Changes to a minibinder against THEM4

A methionine near the end of the target chain lay at the heart of the site, on a strand flanked by small hydrophobic residues and bordered by lysines and an arginine. The target was the acyl-coenzyme A thioesterase THEM4, and the binder was a helical protein of 71 residues. All structures and binding effects here were computed rather than measured, and may be mistaken.

Target sequence: MTKNPPNKENDAVNSNAQSTNPLAASECFVCGPDNPNGLKLSFQLEGEYCTAAFTPDKFHCGYSGITHGGIIFSALDDVMANWLFLQGEPAVTAKCNLRYKAPLPTGVPTQLKSWCLKRKGRLAMMASEIRRQDTLEVIAECDATFMLSP

Starting binder: SQMEEDERELAAEMRELIEEFKSATDEERAERIAELQNDPGNSFFHQAAWLKPLNKEEQIAYMEEILADLQ

Here is the predicted structure of the unmutated complex.
């Protein structure tokens, strides 16, 4: 038994704040810390890349034991978006091309990586990939046109 | 390449939207923006929310900047 009951408020988030702020992605399915059903990936800039570690759990499956392609795509999209977002440039995807190259069993650690192919004004052409950390096999690749906010 | 083809297609779509907005009333532009927000198959589905609070001049200027960058 604790000597004092906890007095802190629940972690209720005031969702009406920060909606246009670059940090307003607090409930993003992929990187939002406040989405209880989210992946909660942590992205960082490393040189010319944006990276994150991602290990899908058993409930991220499509078919039993295999990570759902939609989960993989969401991670590929968000690592590209975060390359821009972490530099203070909110942007949204206009078009993307996605290629699945190998199945990803759930529970297998991966690395996400994105980089910029071309930048011009309000356009950023991005690429991303997800690789297994154990074999270095590429699971999927994406390239996309991002449009920056007004 | 696929990326160059994507840029060309986006540019054509953007040109059409710009010309539509130039000749449209305020009501027609608002209606078109609402249509975009409900059409996930449109390339500008996500951008529609950003256009909504802008006036006509600002909407067209933003789209023209995008078009110039696609070319």
């Amino acid at each position: 038994m604790t000597k004092n009951p906890p007095n802190k408020e629940n972690d209720a988030v005031n969702s009406n704040a920060q909606s246009t702020n670059p940090l307003a992605a607090s409930e993003c399915f992929v990187c939002g810390p406040d989405n209880p059903n989210g992946l909660k990936l942590s992205f960082q800039l490393e040189g010319e890349y944006c990276t994150a570690a991602f290990t899908p759990d058993k409930f991220h499956c499509g078919y039993s034991g295999i990570t759902h392609g939609g989960i993989i795509f969401s991670a590929l999209d968000d690592v590209m978006a975060n390359w821009l977002f972490l530099q203070g440039e909110p942007a949204v995807t206009a078009k993307c091309n996605l290629r699945y190259k190998a199945p990803l069993p759930t529970g297998v650690p991966t690395q996400l990586k994105s980089w910029c192919l071309k930048r011009k004004g309000r356009l950023a052409m991005m690429a991303s990939e997800i690789r297994r950390q154990d074999t270095l096999e590429v699971i999927a690749e994406c390239d996309a046109t991002f449009m920056l906010s007004p | 390449s696929q990326m160059e083809e994507d840029e060309r297609e986006l540019a054509a779509e953007m040109r059409e939207l710009i010309e539509e907005f130039k000749s449209a009333t305020d009501e027609e532009r608002a209606e078109r923006i609402a249509e975009l927000q409900n059409d996930p198959g449109n390339s500008f589905f996500h951008q529609a929310a950003w256009l909504k609070p802008l006036n006509k001049e600002e909407q067209i200027a933003y789209m023209e900047e995008i078009l110039a960058d696609l070319q």

That methionine, target M147, was met by binder L10, F44, Q47 and I66. The binder's first helix lay along target K95, N97 and M125, its third covered V92 and the stretch ending at P150, and its fourth ran past K120, R122 and L123. Each mutant was made from, and compared with, the best design up to that point, called the working design.

1. S43W came out behind in the prediction and was dropped. Binder S43, in a loop, had only grazed target A94 and K95, and with tryptophan there the binder could not be placed reliably. The indole ring may have needed more room than this spot offered.

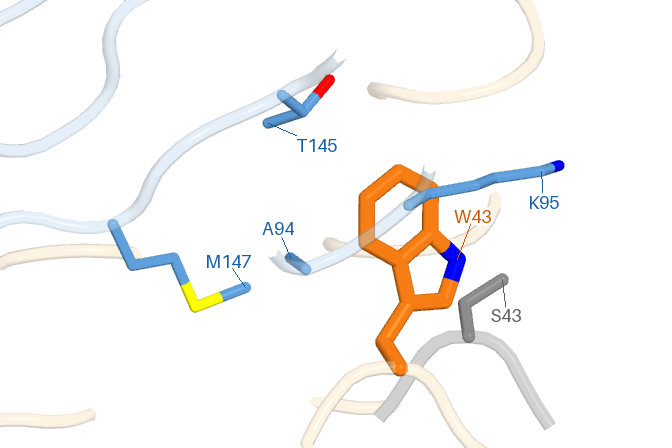
Close-up of S43W near target A94, K95, T145 and M147, with the old side chain in gray, the new one in orange and target residues in blue. In every panel, a dashed line is a polar contact in that particular model; some don't hold up in repeat predictions, and the text doesn't count them.

2. A68D left the modelled interaction about the same and was not kept. This fourth-helix position brushed target K120 as either alanine or aspartate. The new negative charge formed no salt bridge with the lysine.

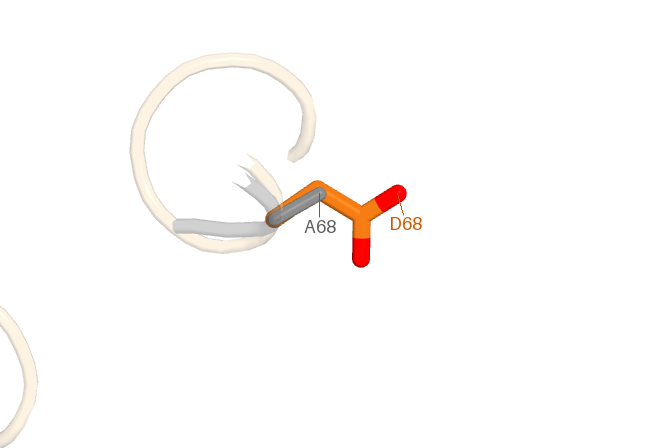
Close-up of A68D, with no target residue near enough to be drawn.

3. With H46G and D69A, the modelled interaction got stronger, and this mutant became the working design. Binder H46 had rested on target V92, whereas glycine only skimmed V92 and T93. Binder A69 still lay against target K120 and L123 but gave up the aspartate's contact with G121 and its hydrogen bond to the R122 backbone. Binder W50 gained contact with target P90 and a hydrogen bond to the M147 backbone, while binder Q47 and L54 lost V92 and P150, respectively. Smaller side chains may have let the helices settle differently, though neither change was tested alone.

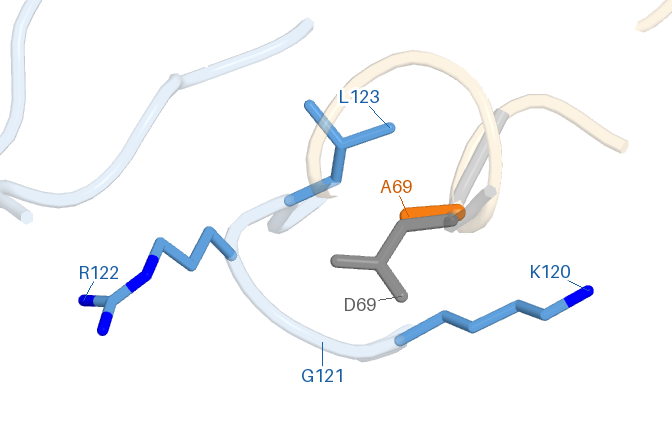
Close-up of D69A beside target K120, G121, R122 and L123.

4. L10N with Y62V fell far behind in the prediction and was discarded. Binder L10 had lain against target K95 and T145, while binder Y62 had covered R122 and P150 and hydrogen-bonded to the L148 backbone. No dependable binding arrangement emerged. Asparagine is a polar substitute for leucine, and valine lacks tyrosine's reach and hydroxyl, so either could have been responsible.

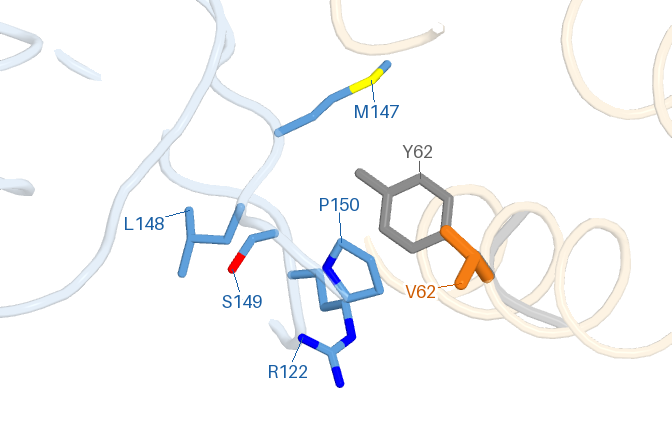
Close-up of Y62V, laid onto the earlier design's pose, with target R122, L148, S149 and P150.

5. D6N and Q47F together came out ahead in the prediction, and both were carried forward. Binder N6 kept the aspartate's contact with target K95 and hydrogen bond to N97, without placing a negative charge near target D143. Binder F47 met target M147 as the glutamine had, but with an aromatic face well suited to methionine. Either might explain the gain. Binder Q2 and L10 also picked up target N97 and A94, respectively, and binder S43 hydrogen-bonded to K95, while binder W50 left target L23 and binder E65 lost its salt bridge to R122.

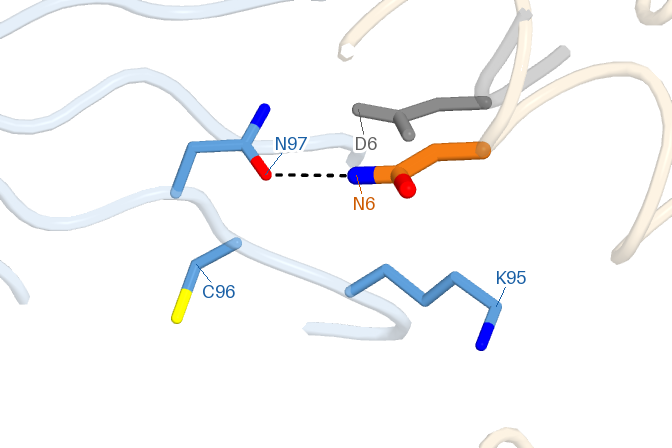
Close-up of D6N with target K95, C96 and N97.

6. E7Q, L10T, E13D and I66K made the modelled interaction much weaker, so the working design stood. Binder E7 had formed a salt bridge with target K118, L10 had covered A94, K95 and T145, and E13 had scarcely reached K95. Binder I66 had nestled among target R122, L123 and M147, where lysine would bring a positive charge close to an arginine. The mutant had no trustworthy placement, and the lost hydrophobic side chains were plausible but unproven causes.

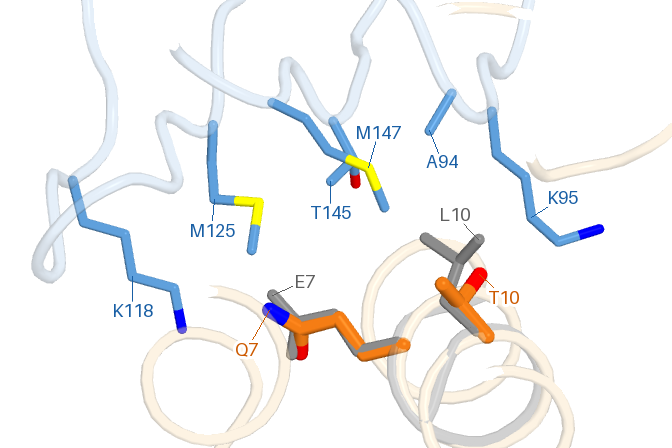
Close-up of L10T and E7Q, laid onto the earlier design's pose, with target A94, K95, K118, M125, T145 and M147.

7. The mutant carrying E7N, R15K, A49G and W50F moved ahead in the prediction and became the working design. Binder N7 traded the glutamate's salt bridge to target K118 and contact with M125 for a hydrogen bond to T145. Binder F50 no longer reached target P90 or M147 but still covered A91, V92 and L148 through P150. Binder positions 15 and 49 had no lasting target contact before or after. Elsewhere, binder L10 reached target M147, binder M3 exchanged L117 for A144, and binder E65 regained its salt bridge with R122. The benefit could not be assigned to any one change.

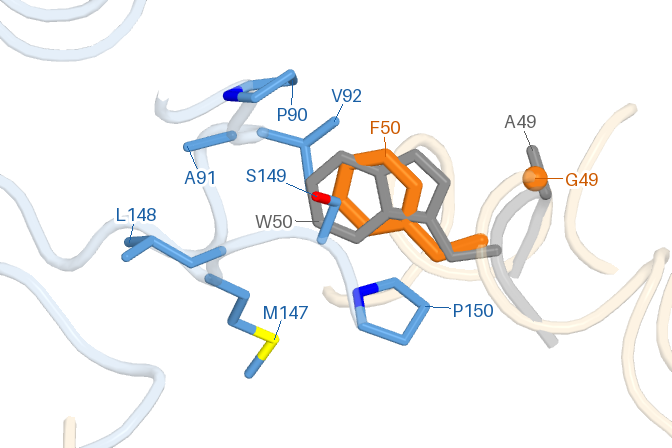
Close-up of W50F and A49G with target P90, A91, V92 and M147 through P150.

8. S43Y with F50H ended far behind in the prediction and was set aside. Binder Y43 kept a hydrogen bond to target K95 and now pressed against A94 and K95, while binder H50 lost target L148. Binder L10 came away from target K95 and T145, and binder F44 from M147. Tyrosine may have crowded its neighbors off the strands, and histidine may have been too polar for its patch.

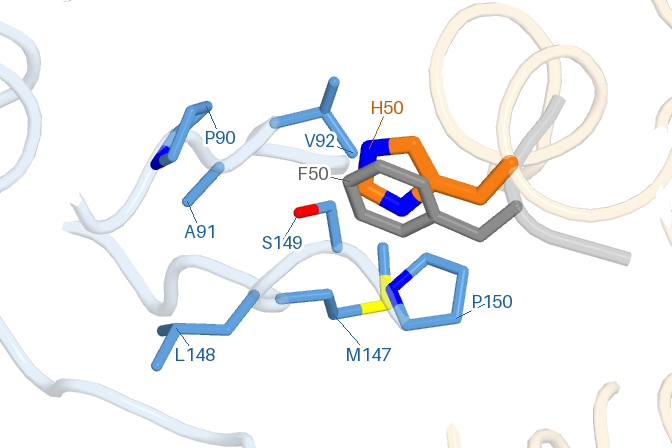
Close-up of F50H with target A91, V92 and L148 through P150.

9. A68D, made on the current working design, came out level in the prediction and was not adopted. Where alanine had grazed target K120, binder D68 made a backbone hydrogen bond to it, and binder M3 regained target L117. These added contacts brought no clear advantage.

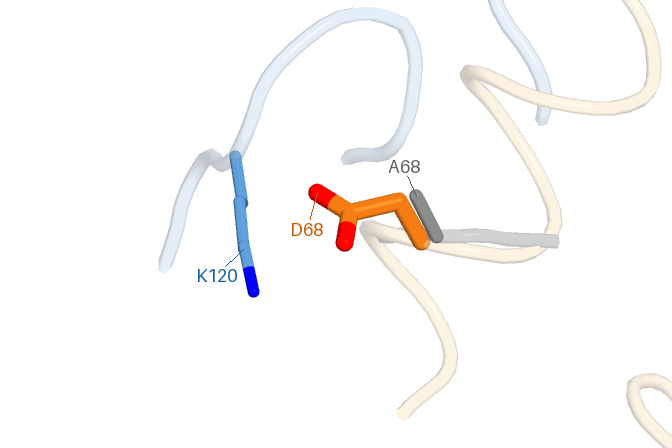
Close-up of A68D beside target K120.

10. F45Q strengthened the modelled interaction and joined the working design. Neither side chain at this third-helix position held a steady contact with the target. Nearby, binder S43 went from hydrogen-bonding with target K95 to simply resting against it. The contacts did not explain the gain.

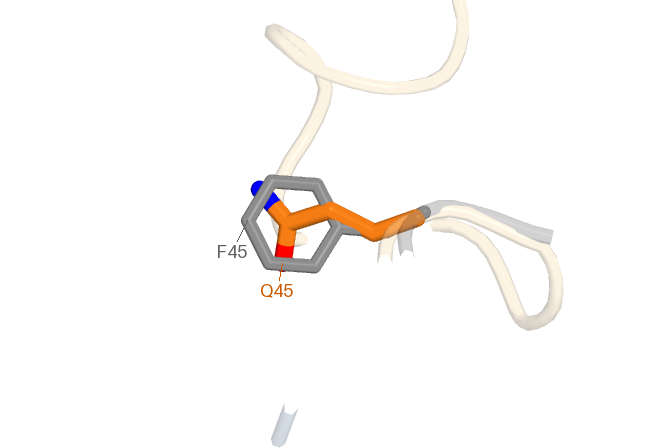
Close-up of F45Q, with no target residue close enough to be shown.

11. After A69R, the modelled interaction was much weaker, and the alanine was retained. Binder A69 had sat against target K120 and L123, whereas the arginine mutant found no convincing position on the target. A long, positive side chain probably fitted poorly against a turn already carrying target K120 and R122, where the shorter aspartate and alanine had both been accommodated.

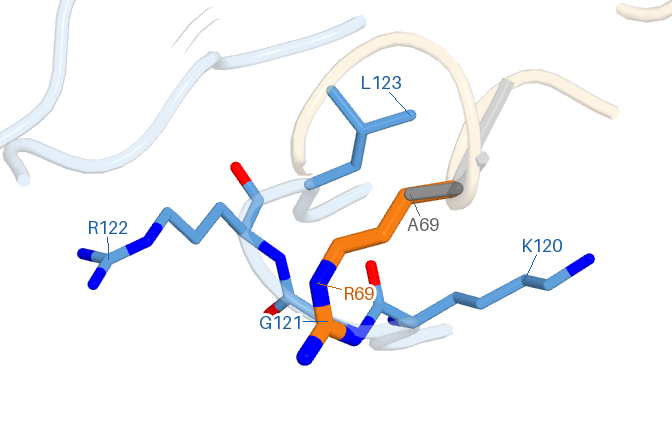
Close-up of A69R, laid onto the earlier design's pose, with target K120 through L123.

12. F50I came out behind in the prediction and was not kept. Binder I50 held target V92, S149 and P150 and reached L23, but lost A91 and L148. Binder L54 also left target P150, although binder S43 recovered its hydrogen bond to K95. Hydrophobicity alone seemed insufficient: a branched side chain apparently covered this patch less well than a broad ring.

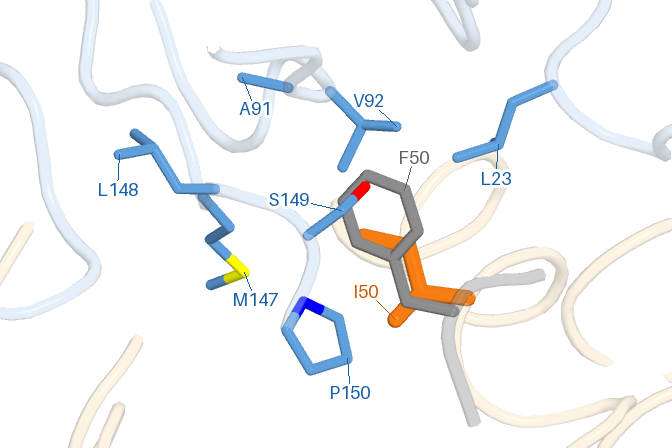
Close-up of F50I with target L23, A91, V92 and M147 through P150.

13. Combining M3F, L10K, S43F and Y62W put the mutant far behind in the prediction, and all were dropped. Binder M3 had lain on target M125, D143 and A144, and binder Y62 had hydrogen-bonded to the L148 backbone. Binder L10 and S43 had both touched target K95, which now faced a like charge and a bulky ring. No reliable complex was obtained, and the effects of the individual changes could not be separated.

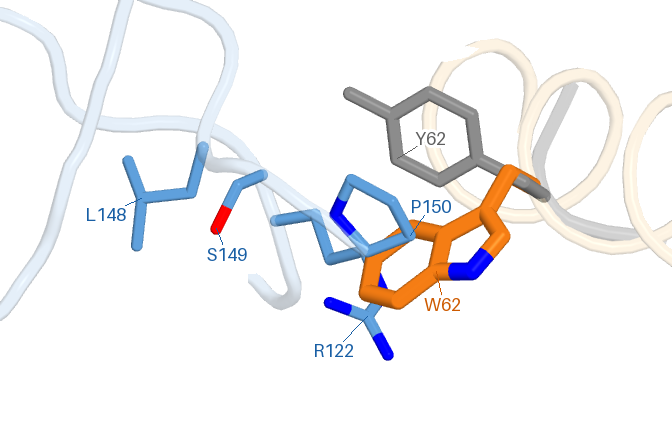
Close-up of Y62W, laid onto the earlier design's pose, with target R122, L148, S149 and P150.

14. I66V made little difference to the modelled interaction, so isoleucine stayed. Binder V66 kept target R122 and M147 but no longer reached L123, while binder F50 picked up target P22. This position seemed to tolerate a slightly shorter side chain that remained hydrophobic.

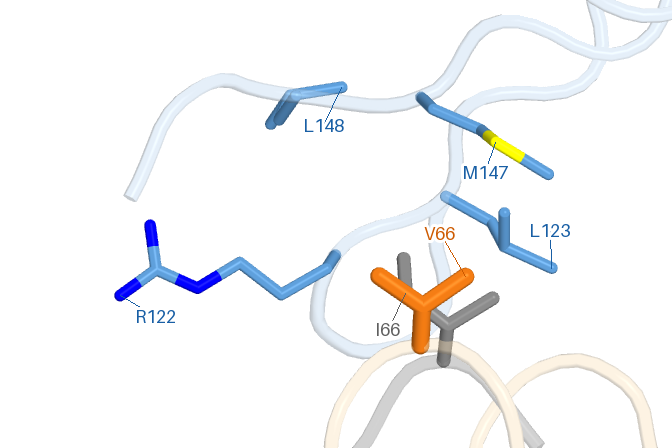
Close-up of I66V with target R122, L123, M147 and L148.

15. F44L plus F47D greatly weakened the modelled interaction, and neither was carried forward. Both binder phenylalanines had leaned on target M147, and without them the binder's placement became uncertain. A carboxylate against methionine was a likely liability, since even the earlier glutamine at position 47 had been uncharged. The loss of the ring at position 44 may also have mattered.

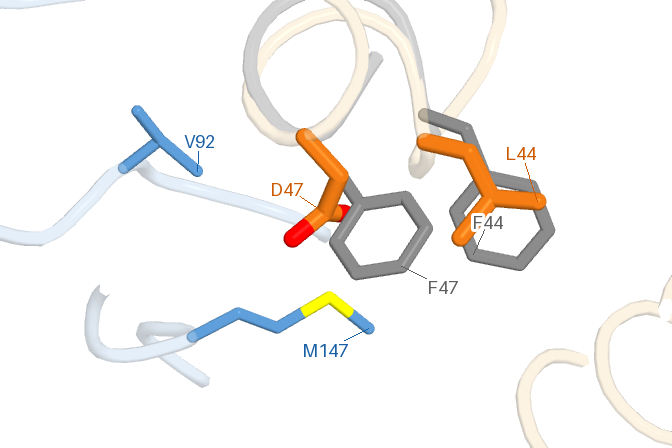
Close-up of F47D and F44L, laid onto the earlier design's pose, with target V92 and M147.

16. N6D, N7L, T25S and F50M left the mutant behind in the prediction, and the working design was unchanged. Binder D6 kept the asparagine's contacts with target K95 and N97. Binder L7 lost the hydrogen bond to target T145 and only brushed T145 and L123, while binder position 25 remained without a steady contact. Binder M50 gained target L23 and M147 but lost A91. Binder Q2, M3 and S43 let go of target N97, A144 and K95, respectively. The missing hydrogen bond or the missing ring could have contributed.

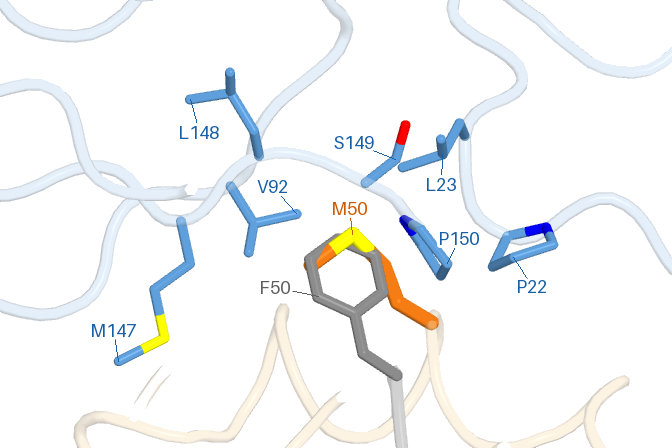
Close-up of F50M with target P22, L23, V92 and M147 through P150.

The best design overall was the one reached with mutant 10, carrying D6N, E7N, R15K, F45Q, H46G, Q47F, A49G, W50F and D69A. It came out far ahead of the starting binder in the prediction, with a confidently modelled interface.

Final binder: SQMEENNRELAAEMKELIEEFKSATDEERAERIAELQNDPGNSFQGFAGFLKPLNKEEQIAYMEEILAALQ

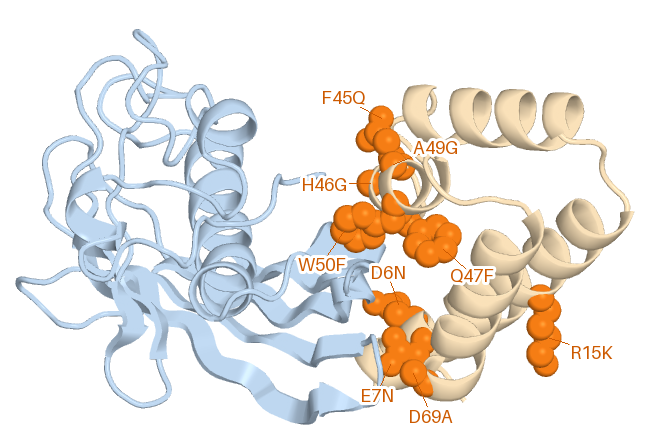
The whole final complex, with the target in pale blue, the binder in pale orange and side chains that differ from the start as orange spheres.

For this target, the predictions favored a hydrophobic cluster around M147, supplied by binder L10, F44, F47 and an isoleucine or valine at 66. They favored a broad, hydrophobic ring at binder position 50, over target A91, V92 and L148 through P150. Tyrosine at binder position 62 lay on target R122 and P150 and hydrogen-bonded to the L148 backbone, while binder M3 covered M125. Around these, the preferred design used neutral amides at binder positions 6 and 7 for target N97 and T145, and binder E9 and E65 for salt bridges to target K95 and R122. Small residues suited binder positions 43, 46 and 69, and aspartate at 68 offered no advantage over alanine.

The clearest things to avoid, each tested alone, were tryptophan at binder position 43, isoleucine at 50 and arginine at 69. The predictions also disfavored other aromatics at 43, histidine or methionine at 50, polar or charged residues at 10, charges at 47 or 66, and replacement of Y62, although those changes were only seen alongside others.